# Substitutions in a nanobody against a Nonomuraea secreted protein

Target, a secreted protein from Nonomuraea: MQTTWRRIQAGAAAVGAAAAITFGVPAEAQAAVGWLHFSGHDSVLDPPKGCHRMWAPEMTVVNNTDATVSFYGDVECFTNATAIIHSGKQGPVRKLTQSYLVWR

Starting nanobody (VHH), numbered sequentially along the chain: QVQLVESGGALVQPGGSLRLSCAASGFTISNADPRWYRQAPGKEREWVAGMLSLEGFISYEDSVKGRFTISRDDARNTVYLQMNSLKPEDTAVYYCNVGTGKTYWGQGTQVTVSS

The predicted pose of the binder on its target:
Amino acid sequence: MQTTWRRIQAGAAAVGAAAAITFGVPAEAQAAVGWLHFSGHDSVLDPPKGCHRMWAPEMTVVNNTDATVSFYGDVECFTNATAIIHSGKQGPVRKLTQSYLVWR
Amino acid sequence: QVQLVESGGALVQPGGSLRLSCAASGFTISNADPRWYRQAPGKEREWVAGMLSLEGFISYEDSVKGRFTISRDDARNTVYLQMNSLKPEDTAVYYCNVGTGKTYWGQGTQVTVSS
């Protein structure tokens, strides 16, 4: 019998993917340094390397990080990149973006 | 249809070298973004190396940078991963992808680095 009947927080913190991150690699060594700006969306400070989800039909990107960033129409960075914005550069991303990849 | 066949995996001693191949059929890789992944037992598949054909940009996961080199041969429709200075931590099944989505994985090729 469940003995705890309490209000459950619907917080997104229940994302089970966090368990996979605990395999022991220091996360800080795995992030770019600097600001990534998207027109019409929140900016990201020190974005972790790897694939990130977003939704943007079109935007301008300002890459003030030390990493190259590429943009994708799928949600997992698994197709061919539709745009590339190198470190210190800015430019348009003219196709729907559903994910972006932060490189080294 | 589209098929990807990885090969070249073997058992090697630490410090050894291997060259993996990824032969594609039913798909032309010249405009693709080739990528290598690996999966150790009990772990998730992780990205190792990638190439963006749009500008010829190449990048590597930190633990393999300087030791691994991704390349391709468009005439043979094949992607390569040259792996040098192999370590026990590189033990995994290696997979390629050529920007064709998650539904186009091969069987992988086993690399085992053991003294």
């Amino acid at each position: 019998m469940q003995t705890t009947w309490r209000r459950i927080q619907a917080g997104a913190a229940a994302v089970g993917a966090a368990a996979a991150i605990t395999f022991g690699v220091p996360a800080e060594a795995q992030a770019a340094v600097g600001w990534l700006h998207f027109s019409g969306h929140d900016s990201v400070l020190d974005p972790p390397k790897g694939c990130h989800r977003m939704w943007a039909p079109e935007m301008t990107v300002v890459n003030n990080t030390d990493a190259t960033v590429s943009f994708y129409g799928d949600v997992e960075c698994f197709t061919n990149a539709t745009a590339i914005i190198h470190s210190g550069k800015q430019g348009p991303v003219r196709k729907l973006t559903q994910s972006y990849l932060v490189w080294r | 249809q589209v098929q990807l066949v990885e090969s070249g995996g073997a058992l090697v001693q630490p410090g050894g070298s291997l060259r993996l191949s990824c032969a594609a059929s039913g798909f032309t890789i010249s405009n693709a973004d080739p990528r290598w992944y690996r999966q150790a037992p009990g772990k998730e598949r992780e990205w190792v190396a990638g190439m963006l054909s749009l500008e010829g940009f190449i990048s590597y996961e930190d633990s393999v940078k300087g030791r691994f080199t991704i390349s391709r041969d468009d005439a043979r429709n094949t992607v390569y991963l040259q792996m040098n200075s192999l370590k026990p931590e590189d033990t995994a099944v290696y997979y390629c992808n050529v920007g064709t989505g998650k539904t186009y994985w091969g069987q992988g090729t086993q690399v085992t680095v053991s003294s």

All structures and binding outcomes here were computed predictions, not experimental measurements.

## Step 1: Ser59→Tyr/Gly99→Asn

The Ser59→Tyr/Gly99→Asn variant was compared with the starting design, the first incumbent, and its predicted binding was worse. The substitutions enlarged a CDR2 and a CDR3 residue, respectively. Neither design could be placed reliably on the target, so no contacts explained the result.

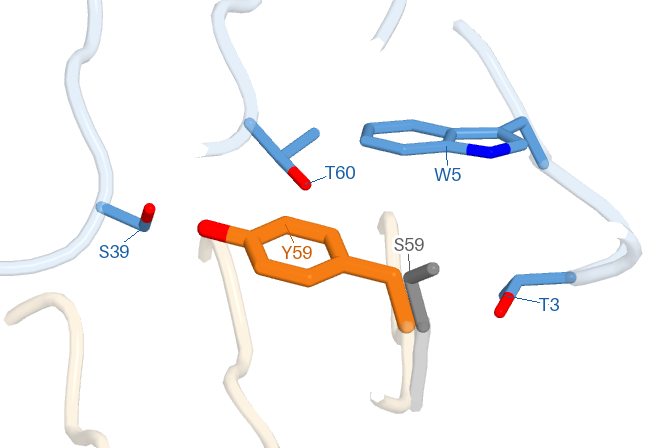
Ser59→Tyr near target Thr3, Trp5, Ser39 and Thr60 (blue), with the old side chain gray, the new one orange and the old binder overlaid on the new pose. Here and below, any dashes link polar atoms that lie close in one sampled model; a bond that most other predictions lack is treated as absent in the text.

## Step 2: Asn97→Ser/Gly99→Ala

When Asn97→Ser/Gly99→Ala was introduced into the incumbent, modelled binding weakened. In CDR3, an amide gave way to a hydroxyl and glycine gained a methyl group. The binding mode stayed uncertain, leaving the cause open.

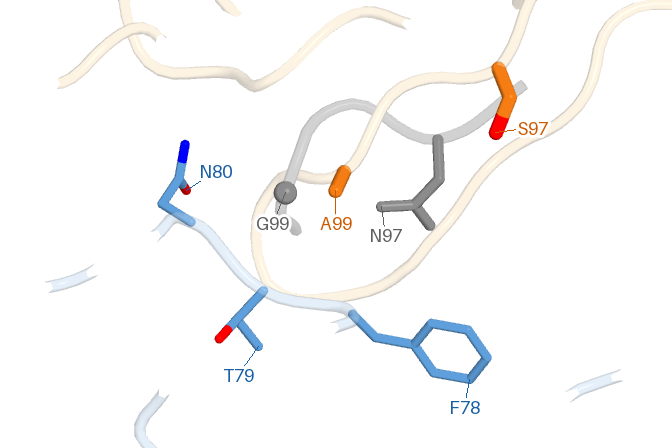
Asn97→Ser/Gly99→Ala near target Phe78, Thr79 and Asn80.

## Step 3: Asp33→Thr/Ser59→Gly

As a result of Asp33→Thr/Ser59→Gly, predicted affinity fell. CDR1 lost a negative charge and CDR2 a small polar side chain, again without a dependable pose to interpret.

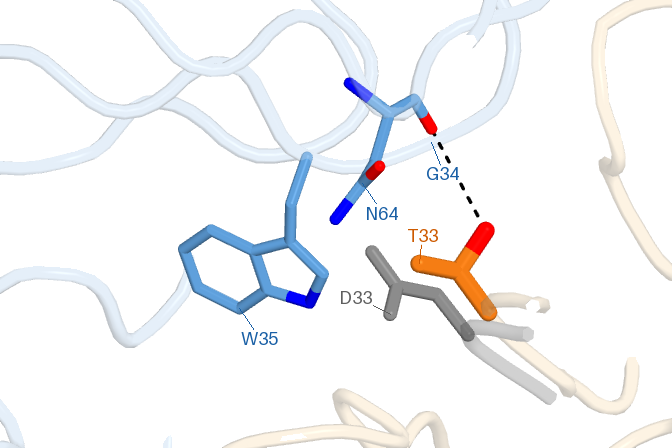
Asp33→Thr near target Gly34, Trp35 and Asn64, with the old binder overlaid on the new pose.

## Step 4: Asp33→Gln/Ser59→Trp

Asp33→Gln/Ser59→Trp was expected to weaken the complex. A neutral amide and a bulky indole at the same two positions also left the nanobody's placement unresolved.

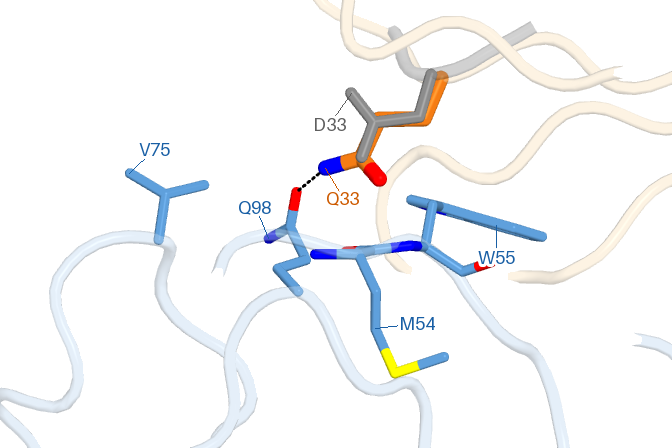
Asp33→Gln near target Met54, Trp55, Val75 and Gln98, with the old binder overlaid on the new pose.

## Step 5: Gly99→Phe

The Gly99→Phe variant was assessed against the incumbent, and its computed binding was poorer. An aromatic ring in CDR3 produced no trustworthy interface, and the starting design remained the incumbent.

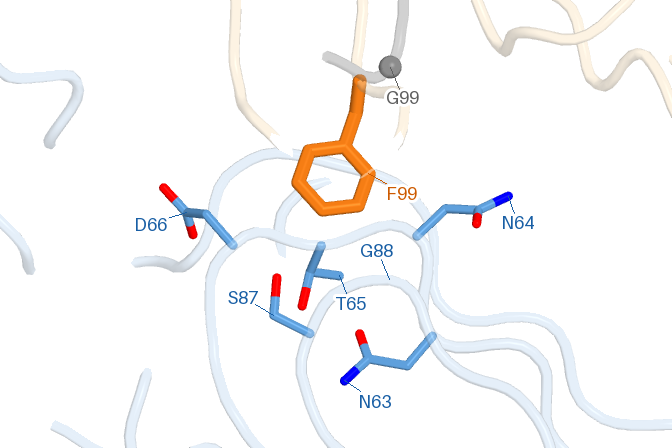
Gly99→Phe near target Asn63 to Asp66, Ser87 and Gly88, with the old binder overlaid on the new pose.

## Step 6: Leu54→Ile/Gly101→Arg

With Leu54→Ile/Gly101→Arg introduced, predicted binding improved greatly, and the variant became the incumbent. A well-defined pose appeared. Ile54 in CDR2 rested against target Ala81, Ala83 and Ile84, while Arg101 in CDR3 only grazed target Thr79 and Asn80. Isoleucine branches closer to the backbone than leucine, which may have suited this nonpolar patch, but the two substitutions were not tested separately.

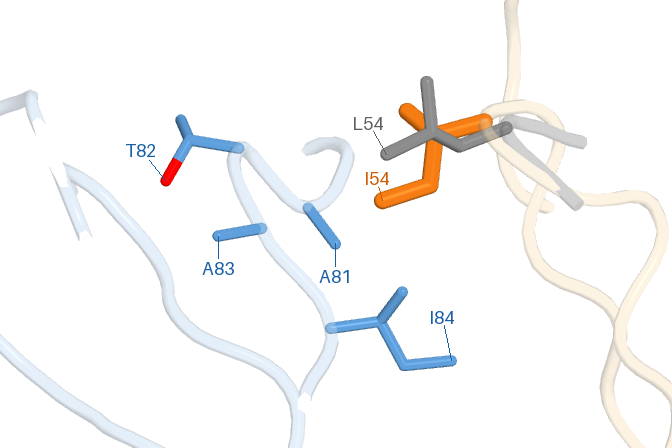
Leu54→Ile beside target Ala81, Thr82, Ala83 and Ile84.

## Step 7: Gly50→Phe/Thr100→Met

Gly50→Phe/Thr100→Met caused a large loss of predicted affinity. Gly50 in CDR2 had lightly touched target Trp103, and Thr100 in CDR3 had shared a backbone-to-backbone hydrogen bond with target Asn80. The variant had no reliable pose. The new ring may have crowded the tryptophan, or methionine may have disturbed CDR3.

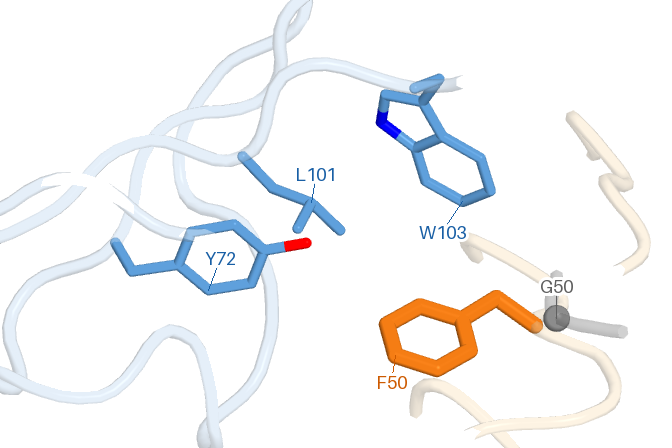
Gly50→Phe near target Tyr72, Leu101 and Trp103.

## Step 8: Glu55→Tyr

Glu55→Tyr was expected to weaken the complex severely. Glu55 in CDR2 had lain against target Ile84 and hydrogen-bonded to target His86. With tyrosine the placement became uncertain, suggesting that a bulky neutral ring could not stand in for the carboxylate.

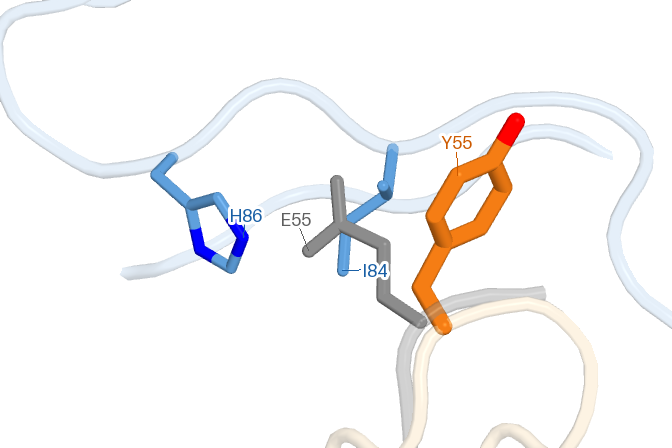
Glu55→Tyr near target Ile84 and His86, with the variant overlaid on the earlier pose.

## Step 9: Glu55→Ile

Set against the incumbent, the Glu55→Ile variant was predicted to bind far worse. It too lacked a settled pose. Isoleucine offered nonpolar surface for target Ile84 but no hydrogen-bonding group for target His86, so the polar contact seemed important.

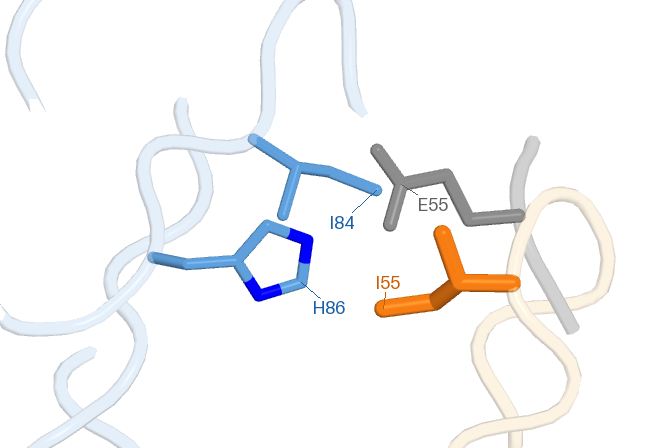
Glu55→Ile near target Ile84 and His86.

## Step 10: Glu55→Asp

When Glu55→Asp was introduced, modelled binding improved, and the substitution was carried forward. Asp55 kept both the packing against target Ile84 and the hydrogen bond to target His86. Binder Ile54 gained contact with target Thr82, while binder Leu52 lost contact with target Ala81. The same charge on a shorter side chain may have let CDR2 sit more snugly against the target's strand.

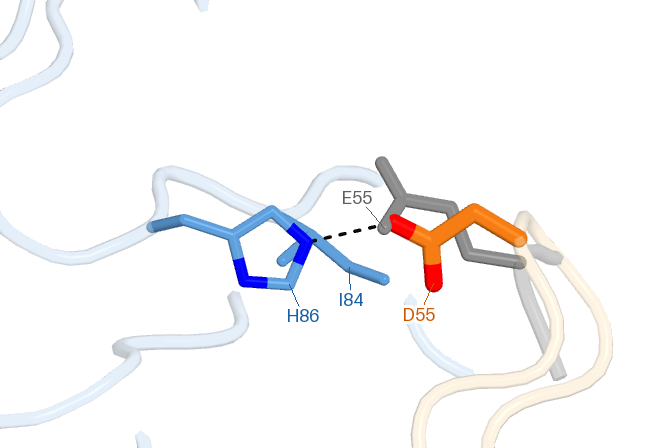
Glu55→Asp near target Ile84 and His86.

## Step 11: Lys102→Leu

After Lys102→Leu, predicted affinity was about the same, and the incumbent was retained. Either residue at this CDR3 position merely brushed target Phe78 and Thr79, which probably made the charge unimportant. Binder Arg35 gained a hydrogen bond to the backbone of target Cys77, without evident benefit.

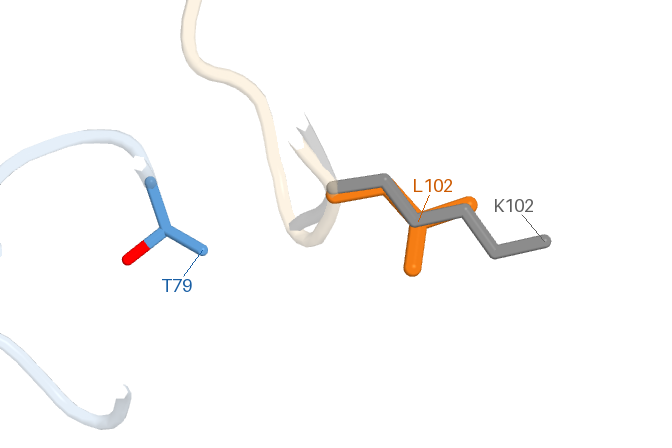
Lys102→Leu beside target Thr79.

## Step 12: Gly50→Leu/Thr103→Met

Gly50→Leu/Thr103→Met was expected to make the complex much weaker. Binder Thr103 in CDR3 had packed against target Phe78 and hydrogen-bonded to its backbone, whereas the variant could not be placed with confidence. Losing that hydroxyl was one plausible cause. Another was bulk at position 50 beside target Trp103, as in step 7.

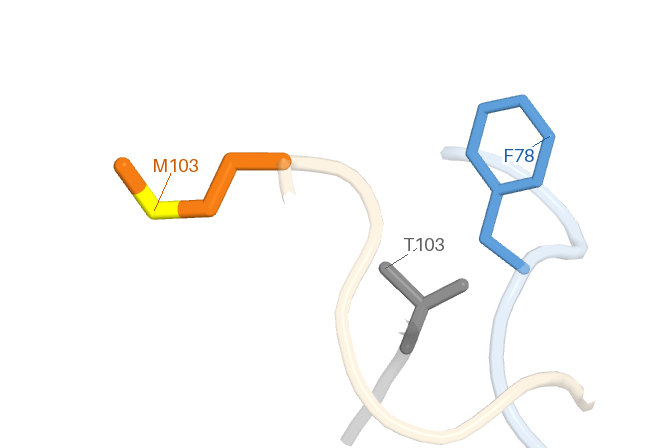
Thr103→Met near target Phe78, with the variant overlaid on the earlier pose.

## Step 13: Arg35→Tyr

The Arg35→Tyr variant was compared with the incumbent, and its computed binding was far worse. Arg35 in CDR1 had hydrogen-bonded to the backbone of target Phe78 and Thr79 and leaned on that phenylalanine. Tyrosine lay against target Trp103 instead.

Binder Ile54 lost its packing with target Thr82 and Ala83, and the backbone bond of binder Thr100 moved from target Asn80 to Phe78. A new bond from the backbone of binder Asp33 to target Asn80 did not compensate. Arginine's long reach and hydrogen-bond donors had probably held the target loop in register.

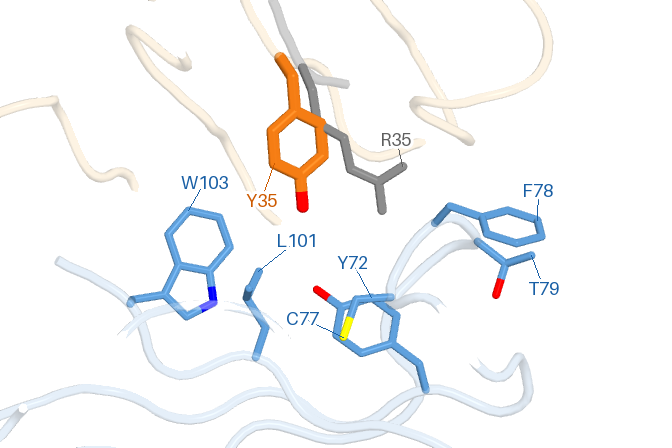
Arg35→Tyr among target Tyr72, Cys77, Phe78, Thr79, Leu101 and Trp103.

## Step 14: Phe57→Leu/Gly99→Phe

Introducing Phe57→Leu/Gly99→Phe sharply weakened predicted binding. Phe57 in CDR2 had nestled against target Thr68, His86 and Trp103, while binder Gly99 had skimmed target Phe78 to Asn80. No clear pose remained. Lost aromatic packing, crowding at position 99 or both could have been responsible.

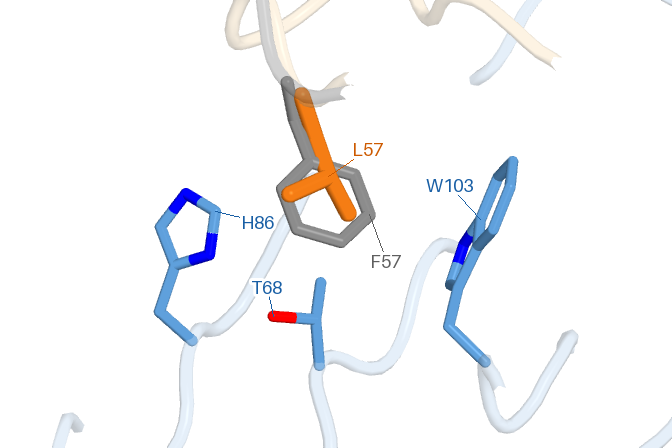
Phe57→Leu near target Thr68, His86 and Trp103, with the variant overlaid on the earlier pose.

## Step 15: Arg35→Met/Asp55→Asn

As a result of Arg35→Met/Asp55→Asn, modelled affinity dropped steeply. The binding mode became uncertain. Methionine could not reproduce arginine's hydrogen bonds to the target backbone, and neutral asparagine may have partnered target His86 less well than aspartate. Their separate effects were unknown.

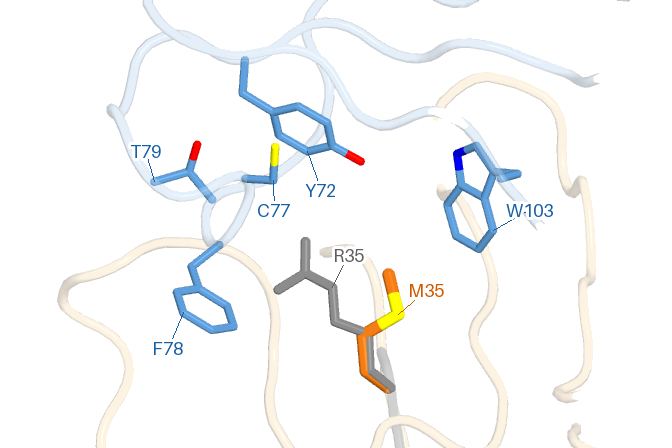
Arg35→Met near target Tyr72, Cys77 to Thr79 and Trp103, with the variant overlaid on the earlier pose.

## Step 16: Ser30→Arg/Gly99→Ala

Ser30→Arg/Gly99→Ala was expected to strengthen the complex, and both substitutions entered the incumbent. Position 30 in CDR1 made no consistent target contact before or after. Ala99 packed against target Thr79, which glycine had only skimmed. The pose shifted, and binder Arg35 lost its packing with target Phe78 but kept its hydrogen bonds.

The methyl group may have filled a small gap, although a contribution from Arg30 could not be excluded. Ala99 had also been part of the poorer variant in step 2, but alongside Asn97→Ser and before a defined pose existed.

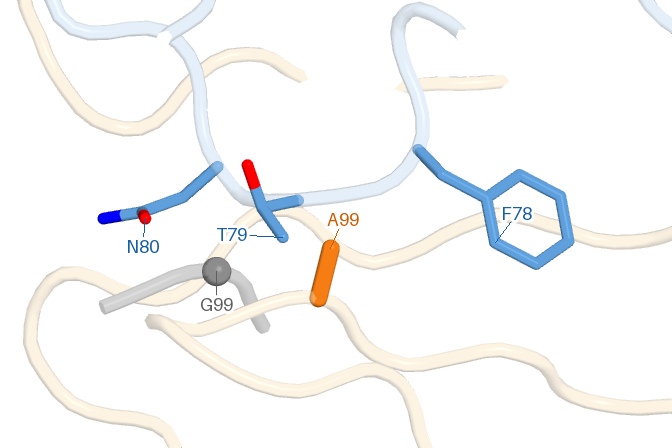
Gly99→Ala beside target Phe78, Thr79 and Asn80.

## Step 17: Leu52→Ser/Phe57→Met

Judged against the incumbent, the Leu52→Ser/Phe57→Met variant had far worse predicted binding. Both CDR2 residues had packed against target Ile84 and Trp103, with Phe57 also reaching target Thr68 and His86. A small polar residue and a flexible chain probably covered this surface poorly, and no dependable pose emerged.

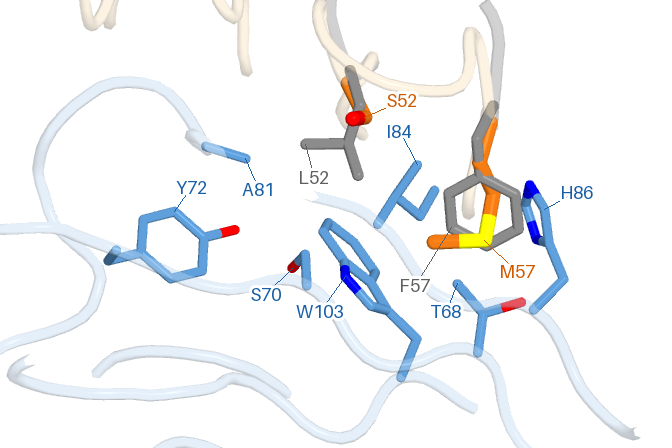
Leu52→Ser/Phe57→Met near target Thr68, Ile84, His86 and Trp103, with the variant overlaid on the earlier pose.

## Step 18: Arg35→Glu/Ser59→Arg

When Arg35→Glu/Ser59→Arg was introduced, modelled binding weakened greatly. The nanobody's placement was again unresolved. Glutamate could not donate hydrogen bonds to the backbone carbonyls of target Phe78 and Thr79, and arginine may have been too large where binder Ser59 had met target Trp103.

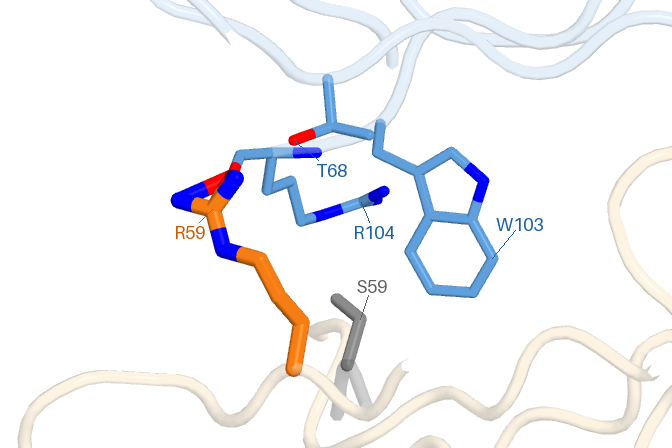
Ser59→Arg near target Thr68, Trp103 and Arg104.

## Final design

The best design was the incumbent from step 16, carrying Ser30→Arg/Leu54→Ile/Glu55→Asp/Gly99→Ala/Gly101→Arg. It was predicted to bind far better than the start, with a confidently modelled interface.

Final sequence: QVQLVESGGALVQPGGSLRLSCAASGFTIRNADPRWYRQAPGKEREWVAGMLSIDGFISYEDSVKGRFTISRDDARNTVYLQMNSLKPEDTAVYYCNVATRKTYWGQGTQVTVSS

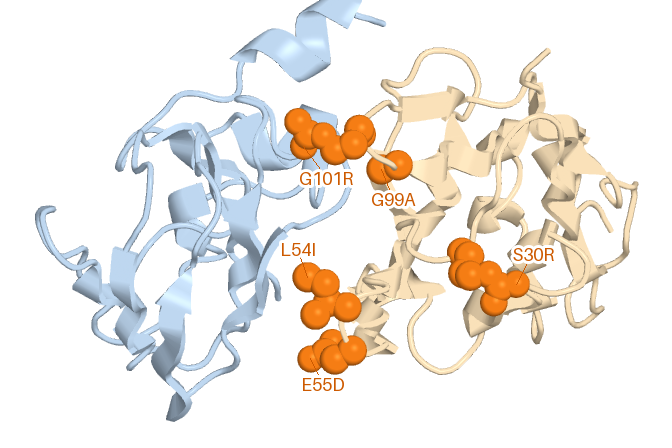
The final complex, with the target pale blue, the binder pale orange and side chains that differ from the start as orange spheres.

## What the predictions favored

The predictions favored a largely hydrophobic CDR2 over target Ala81 to His86 and Trp103, with aliphatic Leu52 and Ile54 and aromatic Phe57. At binder position 55 they favored an acid facing target His86, with aspartate ahead of glutamate. Binder Ser59 and framework Trp47 also lay against target Trp103, and framework Asp62 formed a salt bridge with target Arg104, although neither framework residue was varied.

Along the target loop from Phe78 to Ala81, they favored hydrogen bonds involving the main chain. These came from the side chains of binder Asp33, Arg35 and Thr103 and the backbones of binder Asn31 and Thr100, with a small alanine fitting at position 99.

The clearest things to avoid were tyrosine at binder position 35 and tyrosine or isoleucine at 55, each predicted to be very costly alone. Paired substitutions argued less directly against bulk at 50, 59 or 99, and against giving up the binder's Leu52, Phe57, Thr100 or Thr103.